Interviewer: How does a nanobody grip a small hydrophobic patch with acidic side chains along its edge?

Designer: It has to cover the nonpolar surface without burying those charges unpaired. That is the problem at this largely helical site on the proteinase propeptide from Moniliophthora roreri. All structures and binding effects here are computed by a structure prediction model, not measured.

Interviewer: The target sequence is: MSDSYIVTFREGVDITPYIEEVNNNGGQVTHIFTTVLNGFSAIIPSGFVPVLQELGADDGILIEEDGIVTIT

The starting nanobody is: QVQLVESGGGLVQPGGSLRLSCAASGFTFSNSLMSWVRQAPGEGFEWVSSIAKDGDIYDGDSAKGRFTTSRDDAKNTLYLQMSNLQPEDTGVYYCATVIRRSGSPKTLSWGQGTQVTVSS

Predicted starting complex, target first:
Amino acid sequence: MSDSYIVTFREGVDITPYIEEVNNNGGQVTHIFTTVLNGFSAIIPSGFVPVLQELGADDGILIEEDGIVTIT
Amino acid sequence: QVQLVESGGGLVQPGGSLRLSCAASGFTFSNSLMSWVRQAPGEGFEWVSSIAKDGDIYDGDSAKGRFTTSRDDAKNTLYLQMSNLQPEDTGVYYCATVIRRSGSPKTLSWGQGTQVTVSS
């Protein structure tokens, strides 16, 4: 299953390699943030989400589902 | 040196079953997230499933309800049990894991793949 995610990194991290990994592994980057967040939004296969987490662990990666309002 | 060797592929009829294996060496398998990925002819890669070191499974769309991913840490082996196979499941199946090479960012490491062909 592929869902939309917000993927962010520590300030100053070059995010281009992560965009390439998402696009090359069955995902689709939908928006690259330029002003407030260092990151992007993307459609990502759920089997790849934990792989992306491992790839970005040293760069402060945070992966959250996009557009979900969680009440508790 | 990291090595991943897939096996168990073959030709099956629609509705059939196969069990794929991935023999792993050169890294601490029990501490690694392991994945199955497939590529159909002329297509990009499709993530079939991932299994974390604690056994948690993250299935892709194609895997749900038909494929079961498991691991045997004592044998350093990843498994994919496939059932109710259809022609659209035809492709090369790879196992993959994330590896940090000296002096480089973490990257994916892949096996050579095993061919699965579903045809009547």
């Amino acid at each position: 299953m592929s869902d939309s995610y917000i993927v962010t990194f520590r300030e100053g991290v070059d995010i281009t390699p992560y965009i390439e990994e998402v696009n090359n592994n069955g995902g689709q980057v939908t928006h690259i943030f330029t002003t407030v967040l260092n990151g992007f939004s993307a459609i990502i296969p759920s089997g790849f989400v934990p792989v992306l987490q491992e790839l970005g662990a040293d760069d402060g990666i945070l992966i959250e589902e996009d557009g979900i309002v969680t009440i508790t | 040196q990291v090595q991943l060797v897939e096996s168990g592929g073959g030709l099956v009829q629609p509705g059939g079953s196969l069990r794929l294996s991935c023999a792993a060496s050169g890294f601490t398998f029990s501490n690694s997230l392991m994945s199955w990925v497939r590529q159909a002819p002329g297509e990009g890669f499709e993530w079939v499933s991932s299994i974390a070191k604690d056994g948690d499974i993250y299935d892709g769309d194609s895997a749900k309800g038909r494929f079961t991913t498991s691991r045997d840490d004592a044998k350093n082996t990843l498994y994919l049990q496939m059932s109710n196979l259809q022609p659209e499941d035809t492709g090369v199946y790879y196992c993959a894991t994330v590896i940090r090479r000296s002096g480089s960012p973490k990257t994916l490491s892949w096996g050579q793949g095993t061919q699965v062909t579903v045809s009547s």

Numbering runs sequentially along each chain, with no antibody scheme. What does K106Y do in the binder's CDR3?

Designer: K106 hydrogen-bonds to the backbone of target E54 and rests against target L55. The mutant is predicted to bind worse than its parent, the best design so far. It has no reliable placement, so I can only infer that a bulky ring suits this spot poorly.

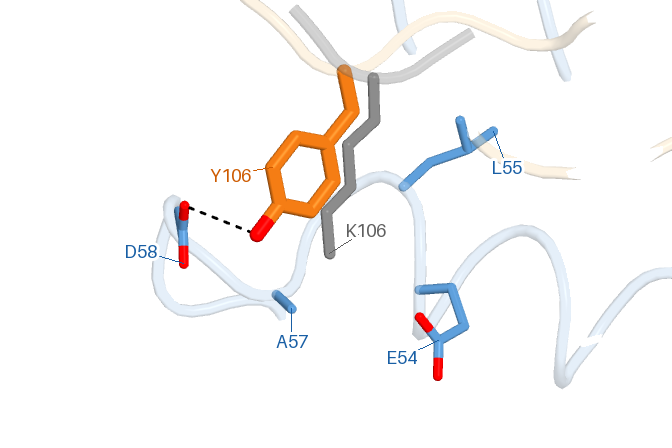
K106Y beside target E54, L55, A57 and D58, with the old side chain gray, the new one orange and target residues blue. These views use one predicted model apiece and draw its polar contacts as dashes; only those that persist from model to model count as bonds in the text.

Interviewer: What about L33V, V98L and T107F together?

Designer: L33 in CDR1 covers target P50 and V51. In CDR3, V98 meets target E54 and L55, and T107 grazes that leucine. The prediction is essentially unchanged, so the parent stays. V33 keeps both contacts and L98 adds target V51, but F107 finds no steady partner and binder D59 loses its backbone hydrogen bond to target S46. Gains and losses may cancel.

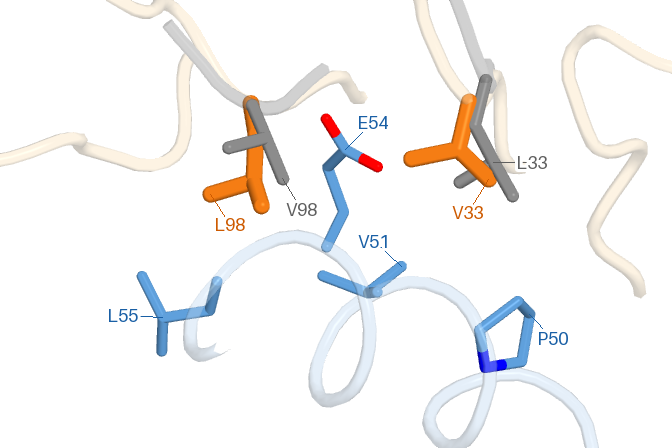
V98L and L33V with target P50, V51, E54 and L55.

Interviewer: And L33Y, Y58L and R100S?

Designer: L33 and CDR2's Y58 both touch target P50, while CDR3's R100 forms a salt bridge with target D58. This mutant comes out behind in the prediction, with its position unresolved. Crowding at 33 or the missing charge could be responsible.

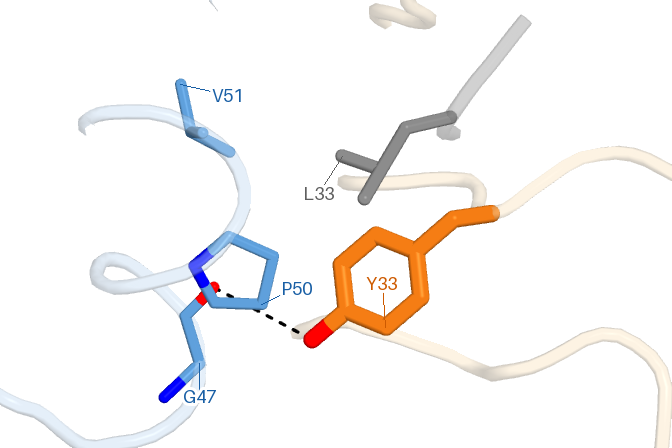
L33Y near target G47, P50 and V51.

Interviewer: How do S35Y, S50V and V98Y fare?

Designer: S35 brushes target V51, S50 in CDR2 hydrogen-bonds to the backbone of target G47, and V98 lies against target E54 and L55. Predicted binding is worse, and the new contacts are uncertain. Two added rings may overfill the interface, and valine lacks serine's hydroxyl.

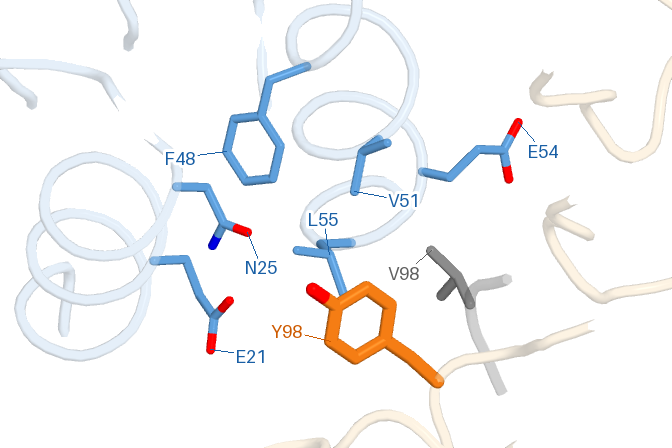
V98Y with target residues including V51, E54 and L55.

Interviewer: Suppose the substitutions are Y58N, D59L and K106T.

Designer: Y58 touches target P50, D59 makes its backbone bond to target S46, and K106 holds target E54 and L55. The mutant falls behind in the prediction and has no convincing pose. Shortening 58 and 106 may remove packing in two places at once.

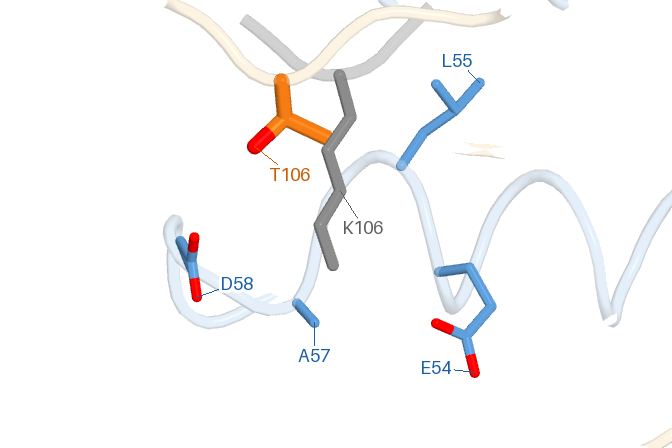
K106T alongside target E54, L55, A57 and D58.

Interviewer: What happens with K106P and T107S?

Designer: They replace that same lysine on target E54 and L55, and the threonine grazing L55. The mutant comes out level in the prediction and is not kept. P106 only skims target E54, L55 and D58, and S107 still grazes the leucine. Binder R100 gains a hydrogen bond to the target's E54 backbone, which may compensate for the lysine's lost bond.

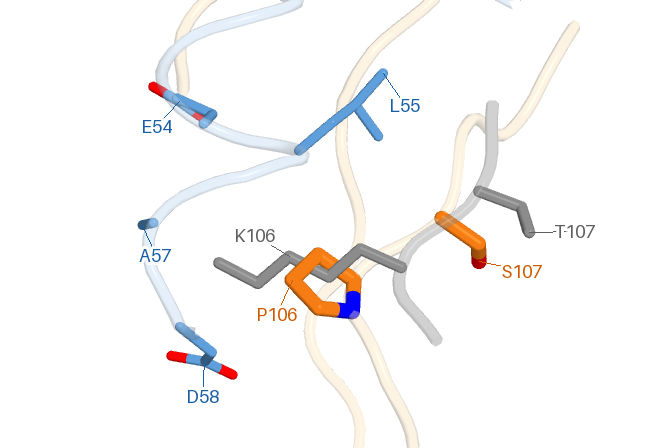
K106P and T107S near target E54, L55, A57 and D58.

Interviewer: And L108Y alone?

Designer: L108, in CDR3, sits against target V51. With tyrosine there, the nanobody is predicted to bind worse and cannot be placed confidently. This nonpolar spot probably accommodates an aliphatic side chain more easily than a large ring with a polar tip.

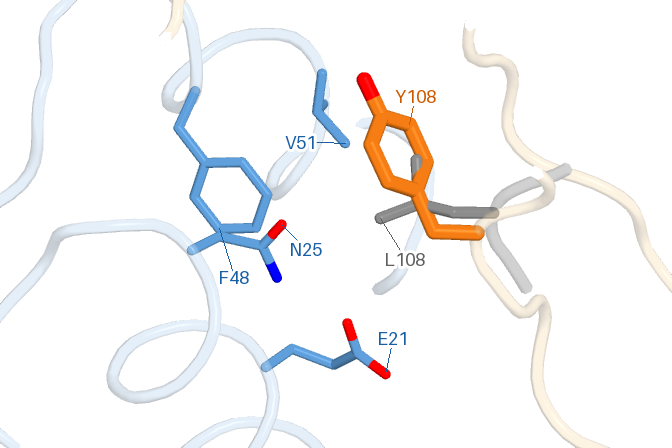
L108Y with target E21, N25, F48 and V51.

Interviewer: What does L33V do by itself?

Designer: The leucine covers target P50 and V51. Valine comes out ahead in the prediction, and this mutant becomes the parent. V33 keeps both contacts and adds target E54, which also gains a salt bridge from binder K53, although D59's bond to target S46 disappears. A shorter side chain may let the helix settle closer. That suggests V98L, T107F or both offset the benefit earlier.

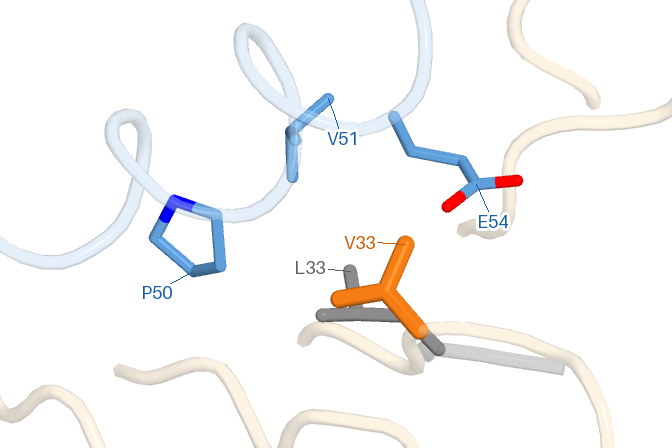
L33V beside target P50, V51 and E54.

Interviewer: How about V33N, K53H and Y58R?

Designer: V33 contacts target P50, V51 and E54, K53 pairs with that glutamate, and Y58 leans on the proline. The prediction puts this mutant far behind, without a dependable pose. Polar replacements around the proline and a weakened charge pair are plausible causes, but I cannot separate them.

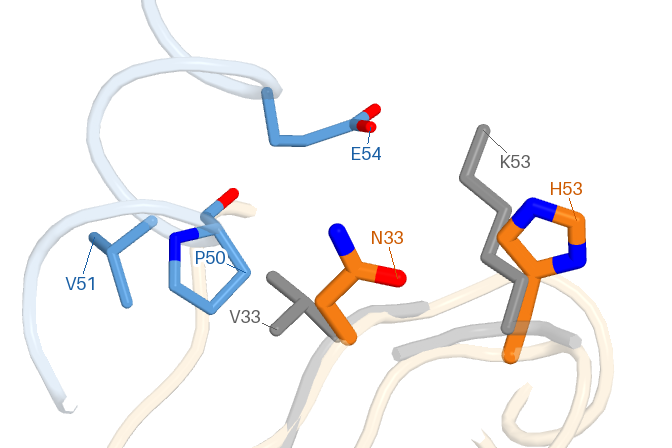
V33N and K53H laid onto the parent's pose, with target P50, V51 and E54.

Interviewer: And T107S on its own?

Designer: T107 has only glancing contact with target L55. Predicted binding is about the same, and the parent stands. Serine touches the leucine just as lightly, so threonine's methyl group seems to contribute little.

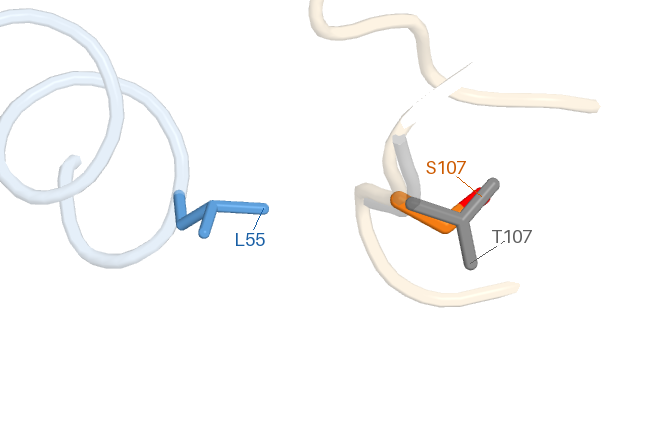
T107S next to target L55.

Interviewer: What comes of K106R with L108I?

Designer: In this parent, K106 makes both a backbone hydrogen bond and a salt bridge with target E54 and touches target L55, while L108 meets target V51. The mutant is predicted to bind better, and both substitutions carry forward. R106 retains the lysine's contacts and adds packing and a salt bridge with target D58. I108 reaches target L55 as well as V51. Arginine's broad guanidinium group can span two carboxylates, and isoleucine's branching may fit the helix better, but neither substitution is tested alone.

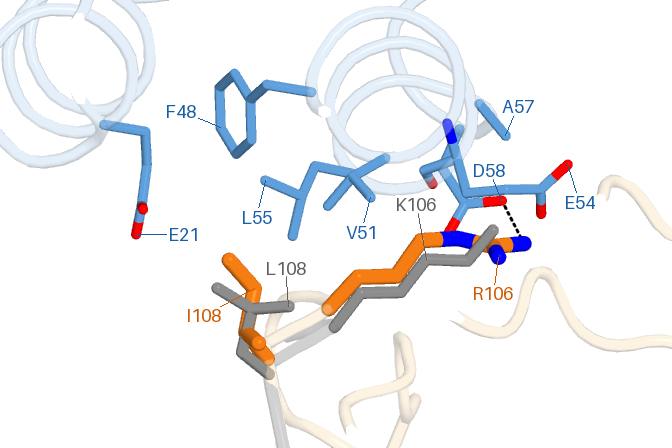
K106R and L108I with target residues including V51, E54, L55 and D58.

Interviewer: Then R100V, R106M and I108K?

Designer: R100 pairs with target D58, R106 with target E54 and D58, and I108 covers target V51 and L55. This mutant is predicted to bind far worse, with no trustworthy placement. It removes both arginines from the acidic edge and puts a charge against nonpolar surface, either of which could be costly.

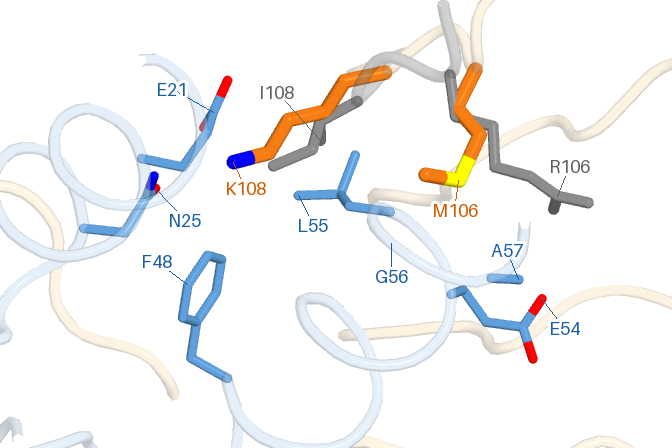
R106M and I108K laid onto the parent's pose, near target residues including F48, E54 and L55.

Interviewer: What about S50M and R106H?

Designer: S50 bonds to the backbone of target G47, and R106 bridges target E54 and D58. The pair comes out far behind in the prediction, leaving the contacts unclear. Methionine cannot replace the hydroxyl's bond, and histidine is probably too short and too seldom charged to span both acids.

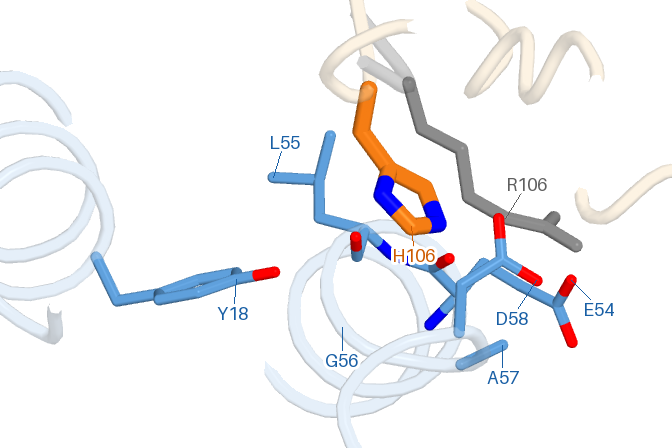
R106H laid onto the parent's pose, with target residues including E54, L55 and D58.

Interviewer: How do A52K, S102P and T107S compare?

Designer: Neither A52 in CDR2 nor S102 in CDR3 has a steady target contact, and T107 grazes target L55. The mutant comes out ahead in the prediction and becomes the parent, with all three substitutions. K52 now lies against target P50, P102 has no steady partner, S107 still grazes the leucine, and V33 loses target V51. Lysine's hydrocarbon stem may add useful packing, or proline may stiffen the loop. T107S made little difference alone earlier.

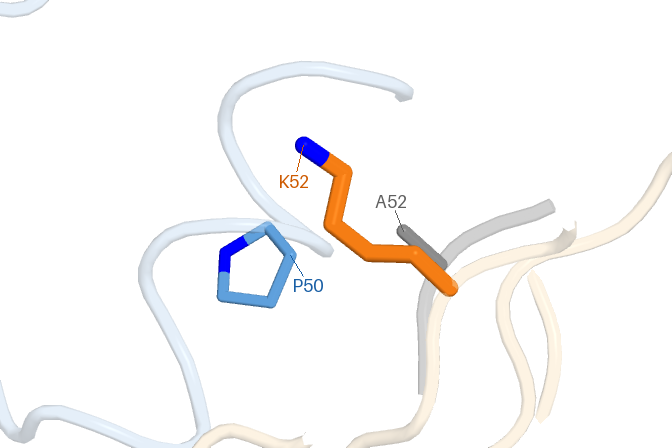
A52K beside target P50.

Interviewer: And N31D?

Designer: N31, in CDR1, makes no lasting contact with the target. The prediction hardly moves, so the parent is retained. Aspartate finds no partner either, presumably because this position lies outside the interface.

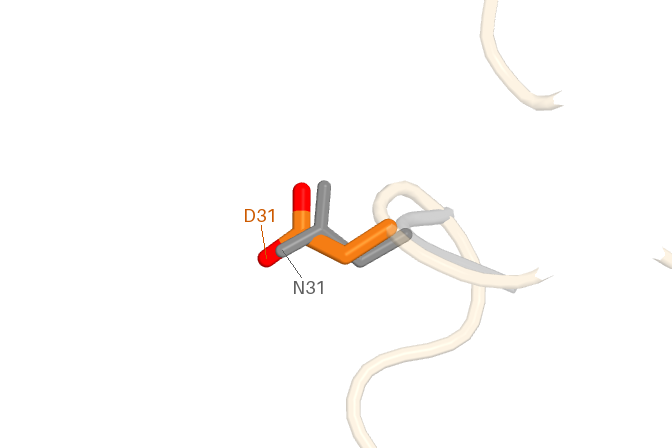
N31D, with no target residue close enough to be drawn.

Interviewer: What do S50T, V98N and R100L do?

Designer: S50 bonds to target G47 and now touches target P50, V98 covers target V51, E54 and L55, and R100 pairs with target D58. Predicted binding is far worse, and no clear pose emerges. A polar amide on the hydrophobic patch, a lost salt bridge or crowding at 50 could each contribute.

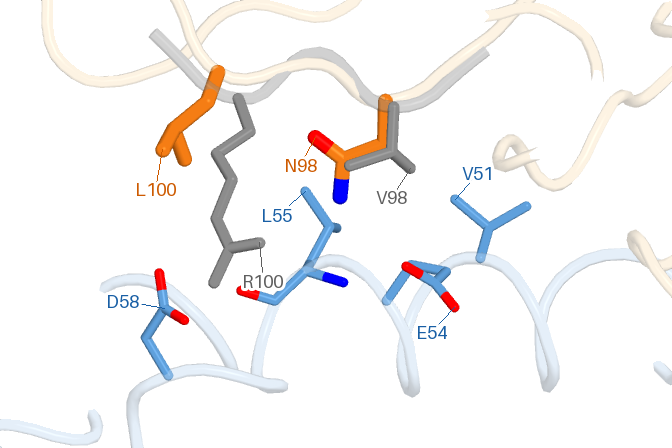
V98N and R100L laid onto the parent's pose, with target V51, E54, L55 and D58.

Interviewer: How about D59S with V98F?

Designer: D59 by now only brushes target S46, whereas V98 nestles against target V51, E54 and L55. The mutant lands far behind in the prediction, with its placement uncertain. I suspect the ring is too bulky, since a combination with leucine at 98 holds level and one with tyrosine falls behind, but D59S may share the blame.

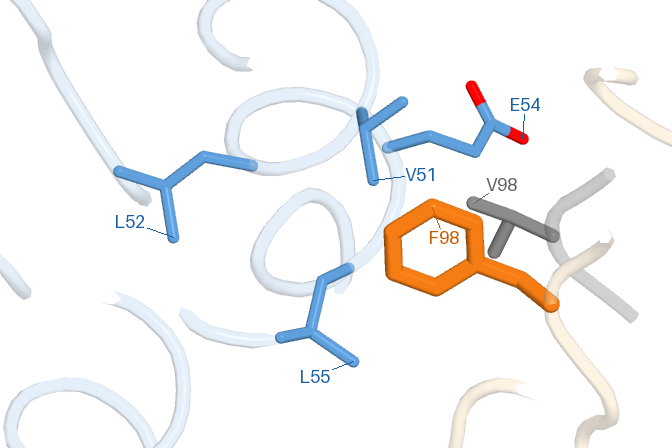
V98F among target V51, L52, E54 and L55.

Interviewer: And V98K, R106Y and I108V?

Designer: V98 and I108 share target V51 and L55, while R106 bridges target E54 and D58 and also touches target L55 and A57. The mutant is predicted to bind far worse, and its contacts cannot be assigned. It may bury a charge at 98 while giving up salt bridges at 106 and packing at 108.

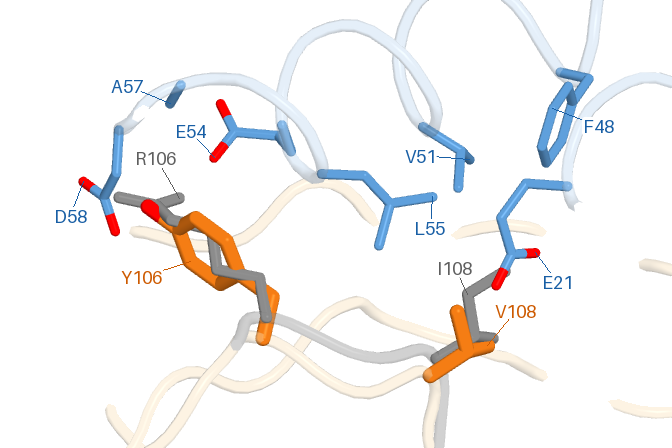
R106Y and I108V laid onto the parent's pose, near target residues including V51, E54, L55 and D58.

Interviewer: Which design is best overall?

Designer: The one carrying L33V, A52K, S102P, K106R, T107S and L108I. It is predicted to bind far better than the start, with moderate confidence in the modelled interface. Its sequence is: QVQLVESGGGLVQPGGSLRLSCAASGFTFSNSVMSWVRQAPGEGFEWVSSIKKDGDIYDGDSAKGRFTTSRDDAKNTLYLQMSNLQPEDTGVYYCATVIRRPGSPRSISWGQGTQVTVSS

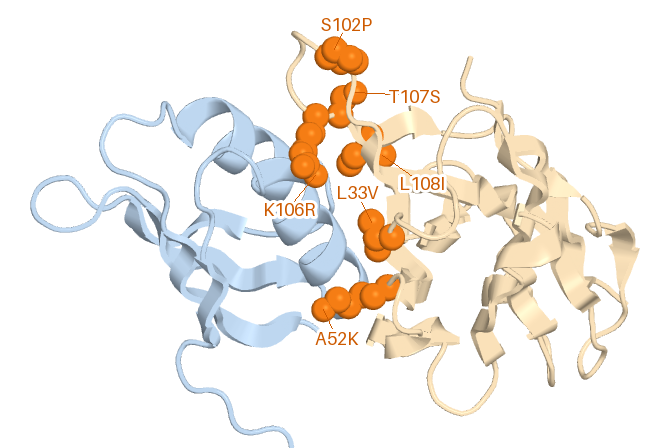
The whole final complex, with the target pale blue, the binder pale orange and side chains that differ from the start as orange spheres.

Interviewer: So what does this target want from a binder?

Designer: The predictions favor compact aliphatic side chains over the target helix bearing P50, V51 and L55, supplied by binder V33, V98 and I108, with K52 and Y58 also covering the proline. For target E54 and D58, they favor long, positively charged side chains, with binder R106 reaching both acids and R100 reaching D58.

They also favor keeping the small binder S50 bonded to target G47. In the framework, W47 hydrogen-bonds to target N25 and contacts target G47, F48 and V51, while D61 bonds to target M1, though neither binder position is varied.

The things to avoid are aromatic rings at binder 98, 106 and 108, polar or charged groups at 33, 98 and 108, and removing the arginines. Among those warnings, only tyrosine at 106 and at 108 is tested singly, and the rest are inferred from combinations.